Q: The target is a DinB superfamily protein from Propionibacteriaceae.

Target sequence: MSETAVPPSATPDDKDWTWTTRSPCAECGFDPSACPTGSFPTAIREFAARVETAIMGPDATLRPDPTTWSTVEYAYHVADVCEVMSQRLDAMLATAPAAARFESWDGEAVAVEKEYWRATPADVRELLRERAEAAATRFASPVGDQWEARGLRGDGVGFTAHSLGLYLLHELAHHAHDVEGSPV

Starting minibinder sequence: MDFYKKYPNNFEALVIGLYLALDSKDSEGIEEYAAWLRKYEKKLEPDSAKARVIRKLLERVEESKQ

Structure prediction before any mutation:
């Protein structure tokens, strides 16, 4: 199961969506309790490297079917997620103690706008390398109470810098799993 | 080339199908995918990211008729 997950509750006034980063993912095995904040830079780099390796393989541009991304498309998505989460972290730290506000991000709309389906492995590998290293560096920077800096996504989901980092790690781990488990 | 026609309720398949039809100047494909995308758009919130993508693409369809 690629990017689809059980939809969250649609009651924005009462929800605390940050708890969804507190449970192991049954599909990819990511366990947020195993990832202290000090491990974030290493984990980002390691998961990204697995995706970078996968896009060097044969058939990296081939979708297994028209509704399932190719390896290159997943890699481009991961690169964009790295940038989005880095920008959100920056906004949260700059806005603290008030919560930063940011719009929801629609990965499917972005994928077609940026034409992921036409992207080349070499270009995407370089982009992912740059974006993942930038994200790892950015998530190395919070100290102490900065990890409690807050963000509010346009759909009402709240984050701390800590839970944002866990969310990024899950995206990376899940898509590393997706590309490594995909048949040729 | 109707590879993406088999998925009329899949957002990406419809968008990619229309891009390919426009690139190949396939007038019948352009009309078919545009019609499916207009139908799909009615299900979306008007200011959603997907709705904006569809409207931009439909503008290209109208320009291609000139």
């Amino acid at each position: 199961m690629s990017e689809t997950a059980v939809p969250p509750s649609a009651t924005p006034d009462d929800k605390d969506w940050t708890w969804t980063t507190r449970s192991p993912c049954a599909e990819c095995g990511f366990d947020p309790s195993a990832c202290p904040t000090g491990s974030f830079p290493t984990a980002i780099r390691e998961f990204a490297a697995r995706v970078e390796t996968a896009i060097m393989g044969p058939d990296a541009t081939l979708r297994p079917d028209p509704t399932t991304w190719s390896t290159v498309e997943y890699a481009y998505h991961v690169a964009d997620v790295c940038e989005v989460m880095s920008q959100r972290l920056d906004a949260m730290l700059a806005t603290a103690p008030a919560a930063a506000r940011f719009e929801s991000w629609d990965g499917e709309a972005v994928a077609v706008e940026k034409e992921y389906w036409r992207a080349t492995p070499a270009d995407v590998r370089e982009l992912l390398r740059e974006r993942a290293e930038a994200a790892a560096t950015r998530f190395a920077s919070p100290v102490g109470d900065q990890w409690e800096a807050r963000g509010l996504r346009g759909d009402g989901v709240g984050f701390t810098a800590h839970s944002l980092g866990l969310y990024l790690l899950h995206e990376l781990a899940h898509h590393a799993h997706d590309v490594e488990g995909s048949p040729v | 080339m109707d590879f993406y026609k088999k998925y009329p309720n899949n957002f990406e398949a419809l968008v990619i199908g229309l891009y390919l039809a426009l690139d190949s100047k396939d007038s019948e494909g352009i009309e078919e995918y545009a019609a499916w995308l207009r139908k799909y758009e009615k299900k979306l919130e008007p200011d959603s990211a997907k709705a904006r993508v569809i409207r931009k693409l439909l503008e290209r369809v109208e320009e291609s008729k000139q």

A: All structures and binding effects discussed here come from computation rather than measurement.

Q: The binder's Ala49, in helix 4, rests against the target's Asp106. What's Ala49→Leu likely to do to binding?

A: Likely diminish it. Leucine touches the target's Ala109 instead of Asp106, so the larger side chain may fit less well beside the aspartate. The starting design remains the running best.

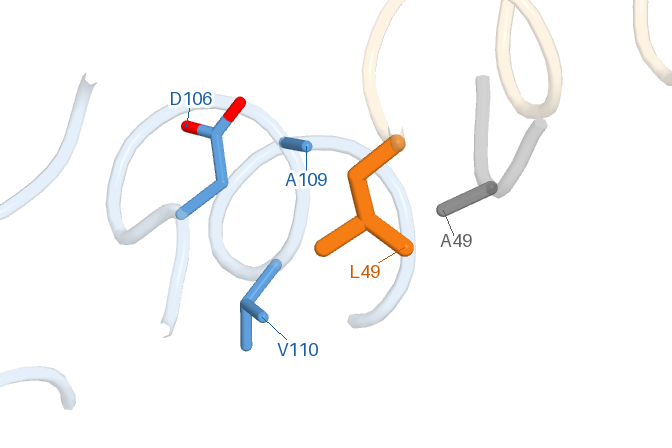
Ala49→Leu near the target's Asp106, Ala109 and Val110, with the old side chain gray, the new one orange and target residues blue. Only one of the repeated predictions is pictured each time, with dashes for its possible hydrogen bonds; the description keeps to bonds found in a majority of the models.

Q: The binder's loop residue Tyr7 lies against the target's Pro66 and Thr67, and Ile16, in helix 2, against its Trp117. Do Tyr7→Asp and Ile16→Asp leave the target bound more firmly?

A: No, far less firmly by prediction, and with no reliable placement of the binder. Swapping large, mostly nonpolar side chains for short, charged ones probably sacrifices packing against the target's rings. The mutant is dropped.

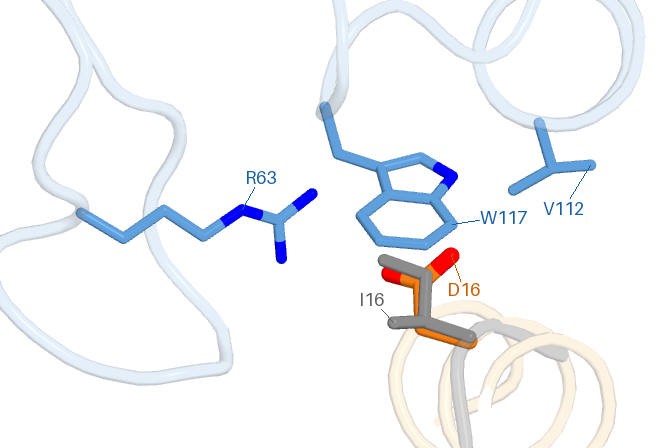
Ile16→Asp with the target's Arg63, Val112 and Trp117.

Q: In binder helix 4, Lys50 forms salt bridges with the target's Asp106 and Glu108. Do Tyr7→His, Ala49→Gly and Lys50→Val together weaken the interaction?

A: Yes, the predicted interaction weakens sharply, and the binding position becomes uncertain. Valine cannot form salt bridges and glycine tends to loosen helices, but any of the three could be responsible. None is kept.

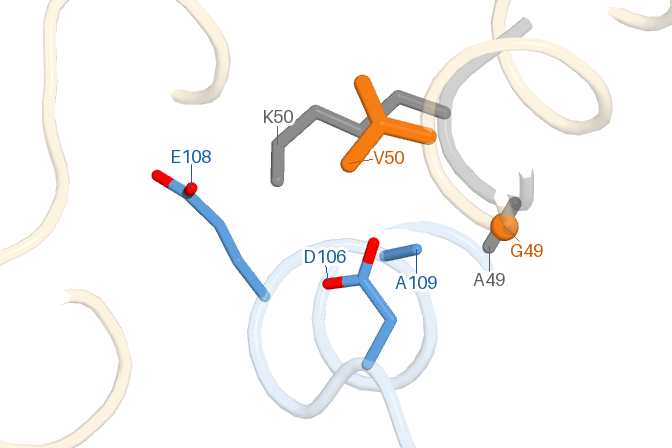
Lys50→Val and Ala49→Gly near the target's Asp106, Glu108 and Ala109.

Q: Tyr4, in binder helix 1, touches the target's Pro66, and Leu20, in helix 2, its Trp117. Would Tyr4→Glu, Leu20→Phe and Lys50→Arg be a gain or a loss for binding?

A: A predicted loss, with no dependable bound structure. Arginine preserves the charge but has a different shape, glutamate offers the proline no ring, and phenylalanine may crowd the tryptophan. Their effects cannot be separated, and the starting design stays.

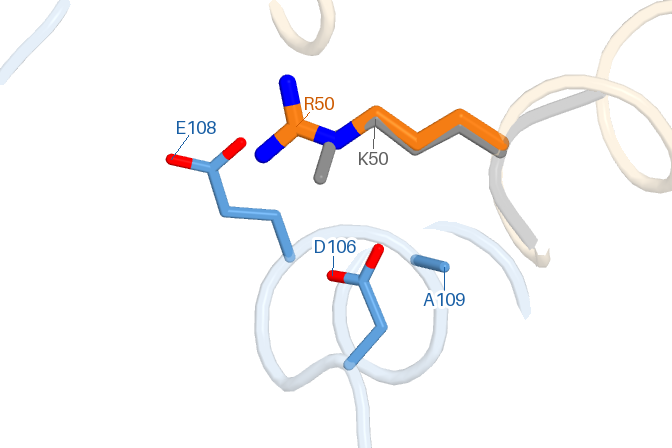
Lys50→Arg beside the target's Asp106, Glu108 and Ala109.

Q: The binder's loop residue Asn10 touches the target's Thr67. Its Glu12, in helix 2, forms a salt bridge with Arg63, hydrogen-bonds to Trp69 and lies against Trp69 and Val112. What are Tyr7→Val, Asn10→Lys and Glu12→Phe likely to do?

A: Likely diminish binding. How this mutant would dock is unclear. All three changes face the same stretch of target loop and may spoil the fit there, so they are set aside.

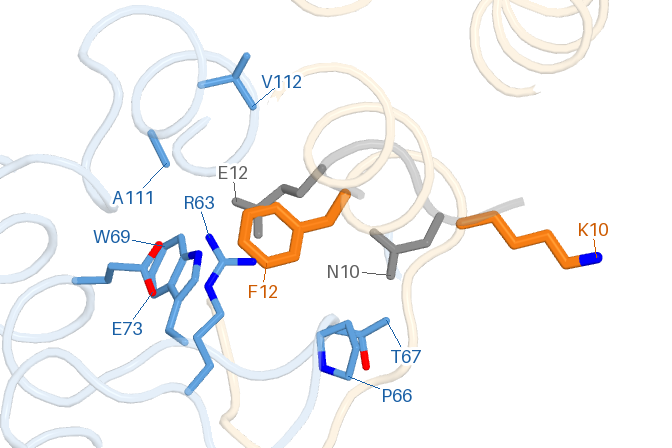
Glu12→Phe and Asn10→Lys with target residues including Arg63, Pro66, Thr67 and Trp69.

Q: Asp23, in binder helix 2, makes a salt bridge with the target's Arg118. I'm curious whether Tyr7→Phe, Asp23→Ser and Lys50→His leave the target bound more firmly than the running best does.

A: No, much less firmly in the prediction, which settles on no trustworthy arrangement. Serine and a mostly neutral histidine give up charge pairing at separate spots, which plausibly matters more than the tyrosine's lost hydroxyl. The running best stands.

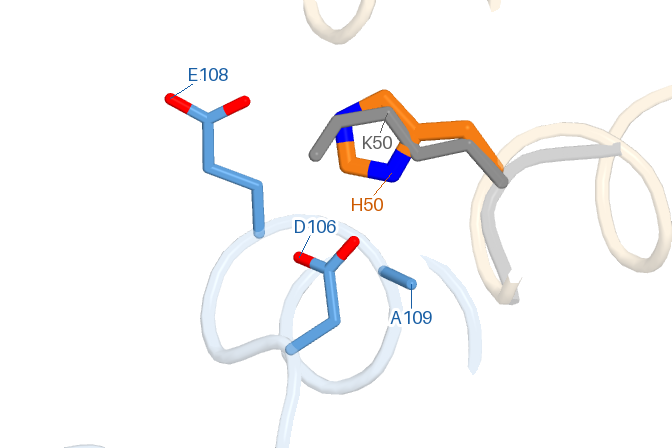
Lys50→His beside the target's Asp106, Glu108 and Ala109.

Q: Phe3, in binder helix 1, sits against the target's Pro66, while Ile16 touches its Trp117. Do Phe3→Ile and Ile16→Leu weaken the interaction?

A: No, the modelled interaction tightens, and this becomes the running best. Ile3 still meets Pro66, while Leu16 now lies against the target's Arg63. The binder's Glu12 gains a backbone hydrogen bond to Arg63, its Ala13 reaches Pro66 and its Tyr19 reaches Glu115, though Tyr4 leaves Pro66 and Glu12 leaves Val112. The pair seems to reseat helix 2 against the target loop, but neither change can claim the credit alone.

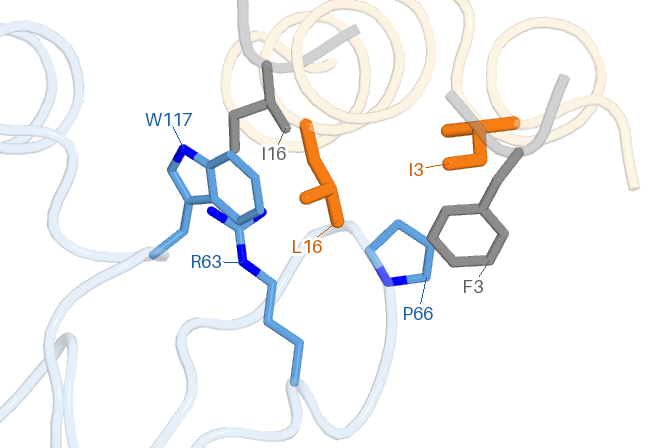
Ile16→Leu and Phe3→Ile with the target's Arg63, Pro66 and Trp117.

Q: With the binder's Asn10 on the target's Thr67, Leu16 on Arg63 and Lys50 on Asp106 and Glu108, would Asn10→Lys, Leu16→Glu and Lys50→Arg be a gain or a loss?

A: A large predicted loss, leaving the binder's placement in doubt. Glutamate might seem a partner for Arg63, but both mutants with an acid at position 16 fare badly. That suggests a nonpolar site, although both carry other changes. This mutant is discarded.

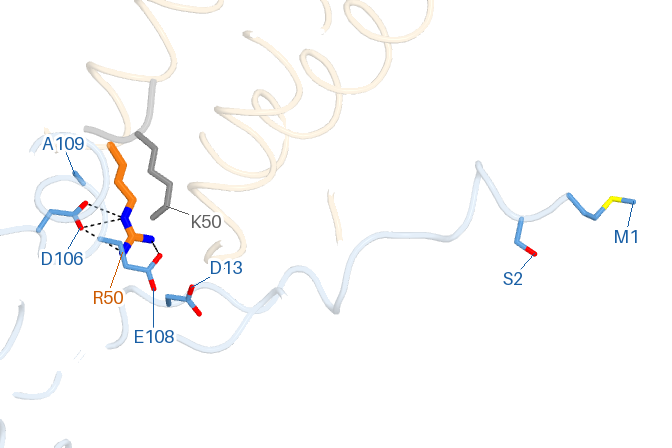
Lys50→Arg with target residues including Asp106, Glu108 and Ala109.

Q: The binder's Glu12 now has a salt bridge and a backbone hydrogen bond to the target's Arg63, hydrogen-bonds to Trp69, and lies against Trp69 and the similarly charged Glu108. What's Glu12→Leu likely to do to binding?

A: Likely enhance it greatly, making this the running best. Leucine keeps the backbone bond to Arg63 and still nestles against Trp69 and Glu108. The salt bridge and side-chain hydrogen bond go, as does the contact between the binder's Tyr19 and the target's Glu115. Relieving repulsion from Glu108 while covering Trp69 with a nonpolar group probably outweighs those losses. The earlier phenylalanine here came with other changes, so it isn't a fair comparison.

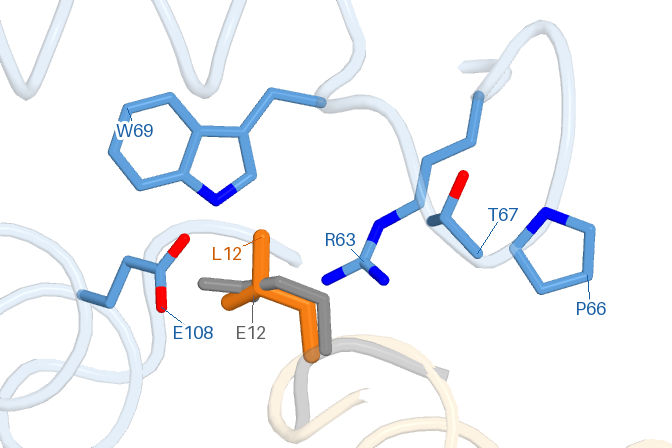
Glu12→Leu among the target's Arg63, Pro66, Thr67, Trp69 and Glu108.

Q: The binder's Lys39, in helix 3, and Val61, in helix 4, have no consistent contact with the target. Do Lys39→Glu and Val61→Ala leave it bound more firmly?

A: No, less firmly by prediction, so the pair is dropped. Neither new residue engages the target, but the binder's Leu16 shifts from Pro66 to Trp117, its Tyr19 loses a hydrogen bond to Val112's backbone, and its Lys56 loses a salt bridge with Glu113. The effect looks indirect, perhaps through the binder's own packing.

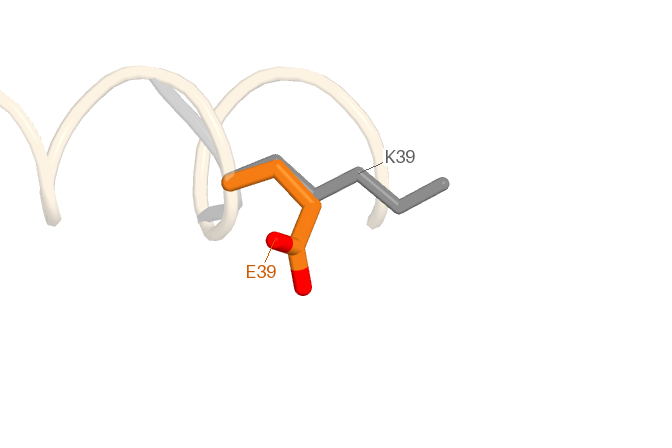
Lys39→Glu, with no target residue close enough to show.

Q: Lys42, in binder helix 3, also has no lasting hold on the target. Does Lys42→Ala weaken the interaction?

A: No, the computed interaction is essentially unaffected. Alanine makes no regular contact either, which probably explains the indifference. Lysine stays.

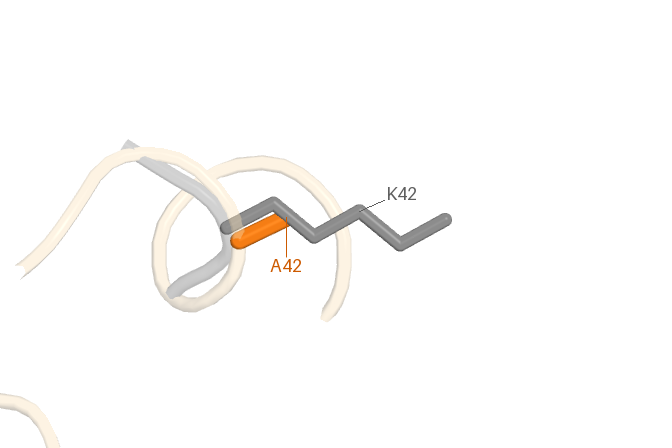
Lys42→Ala, with no target residue nearby.

Q: Its neighbor Glu41 is likewise off the interface. Would Glu41→Lys be a gain or a loss for binding?

A: Neither one, in the prediction. The reversed charge finds no steady partner on the target, and the running best is unchanged.

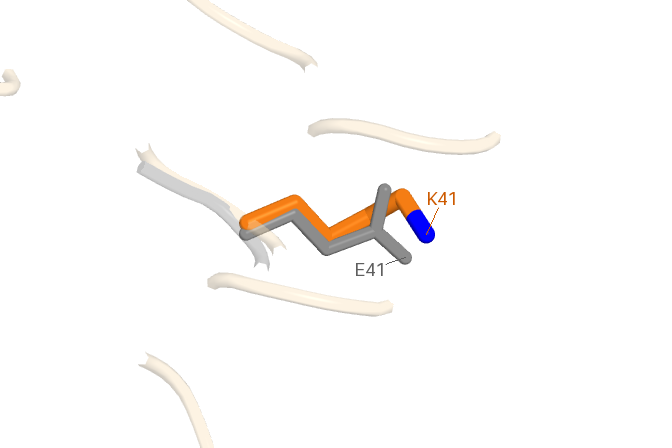
Glu41→Lys, with no target residue in view.

Q: Glu45 sits in a binder loop without persistent target contact. What's Glu45→Ser likely to do to binding?

A: Likely diminish it, so glutamate stays. Serine doesn't engage the target either, yet the binder's Tyr19 loses its hydrogen bond to the backbone of the target's Val112. The contacts don't explain how the change has that effect.

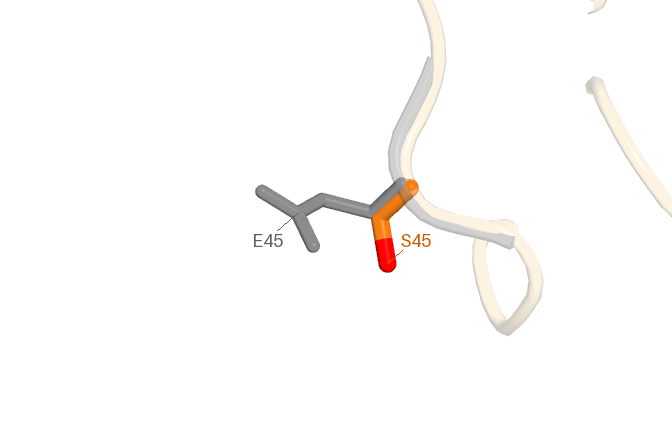
Glu45→Ser, with no target residue within drawing range.

Q: Val15, in binder helix 2, presses on the target's Val112, while Lys39 and Glu41 lie off the interface. Do Val15→Ala, Lys39→Glu and Glu41→Lys leave the target bound more firmly than the running best does?

A: Yes, more firmly by prediction, and all three carry forward. Ala15 still touches Val112, and the new helix 3 residues stay clear of the target. The binder's Tyr4 regains Pro66, its Tyr19 regains Glu115, and its Leu16 trades Pro66 for Trp117. A smaller residue 15 may let helix 2 settle better. Glu41→Lys is neutral alone and Lys39→Glu appears in a losing pair, but no mutant isolates the alanine.

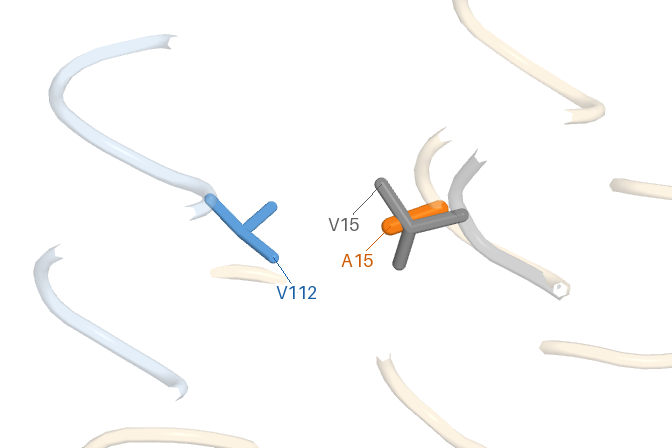
Val15→Ala against the target's Val112.

Q: The binder's Ser24, in helix 2, and Ala35, in helix 3, make no sustained target contact. Do Ser24→Ala and Ala35→Gly weaken the interaction?

A: No, the predicted interaction is about the same. Both replacements remain outside the interface, and neither is adopted.

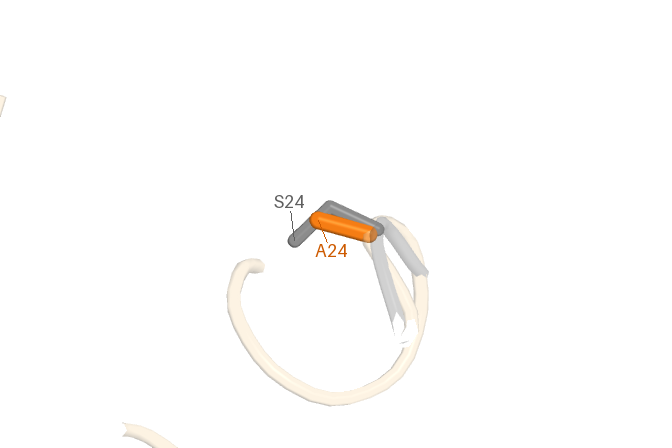
Ser24→Ala, with no target residue close by.

Q: The binder's Tyr4 touches the target's Pro66, and Phe11, in helix 2, covers Glu108, Ala109 and Val112. Leu12 lies against Trp69 and Glu108, its backbone bonded to Arg63. Would Tyr4→Trp, Phe11→Gly and Leu12→His be a gain or a loss?

A: A heavy predicted loss, with no credible docking arrangement. Glycine removes a broad nonpolar surface and may destabilize the helix, while histidine makes position 12 polar again. The blame can't be apportioned, and none is kept.

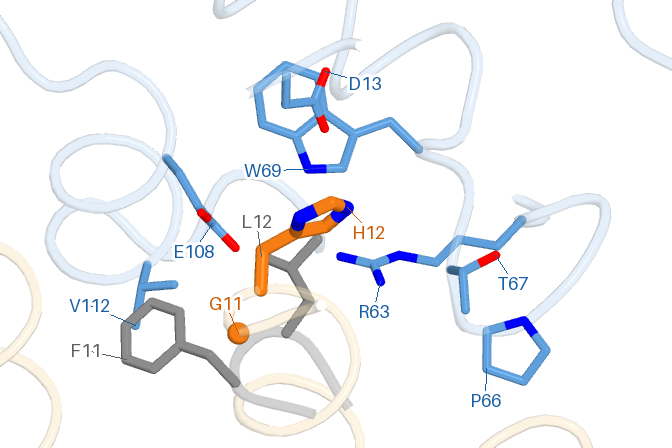
Leu12→His and Phe11→Gly with target residues including Arg63, Trp69, Glu108 and Val112.

Q: The binder's Lys42 still sits away from the interface. What's Lys42→Ala likely to do in the present running best?

A: Likely nothing, as before. Alanine again makes no stable target contact, and lysine is retained.

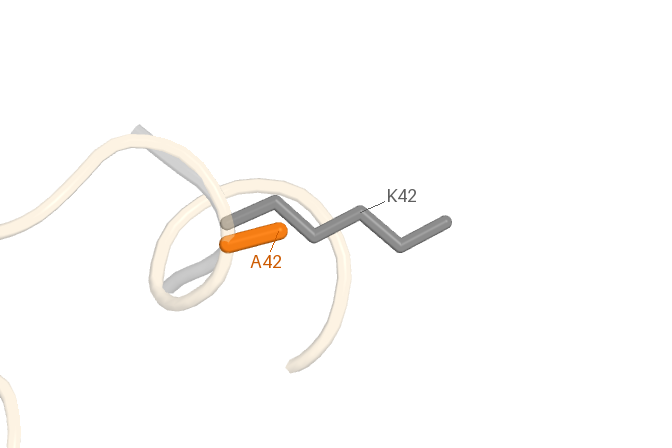
Lys42→Ala, without any target residue near enough to draw.

Q: Which design comes out best overall?

A: The one carrying Phe3→Ile, Glu12→Leu, Val15→Ala, Ile16→Leu, Lys39→Glu and Glu41→Lys. It is predicted to bind far better than the start, with a confidently modelled interface.

Final sequence: MDIYKKYPNNFLALALGLYLALDSKDSEGIEEYAAWLREYKKKLEPDSAKARVIRKLLERVEESKQ

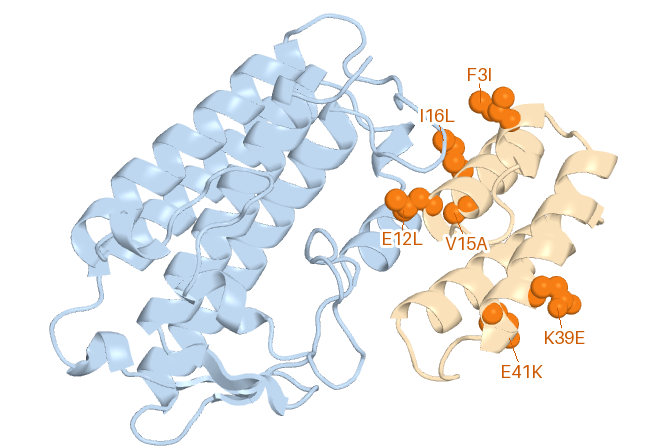
The final complex, with the target pale blue, the binder pale orange and side chains that differ from the start as orange spheres.

Q: What does this target want from a binder?

A: The predictions favor a largely nonpolar helix 2. The binder's Phe11 and small Ala15 cover the target's Val112, while Leu16, Tyr19 and Leu20 gather around its Trp117, with Tyr19 also hydrogen-bonding to Val112's backbone. The clearest lesson is position 12, where leucine beside the target's Trp69 and Glu108 is preferred to glutamate, even at the cost of a salt bridge. The binder's Ile3, Tyr4, Tyr7, Asn10 and Ala13 fit against the target's Pro66 and Thr67 loop, and its Val53 meets Ala109, Val112 and Glu113.

Complementary charges surround that packing: the binder's Lys50 pairs with Asp106 and Glu108, Lys56 with Glu113, Arg60 with Glu115, and Asp23 with Arg118.

The predictions argue against leucine in place of the binder's Ala49 and serine in place of its Glu45. More tentatively, since these changes only come in combinations, they disfavor acids at position 16, glycine at 11, and replacing Tyr7 or Lys50. Binder positions 24, 35, 41 and 42 appear to tolerate the substitutions tried.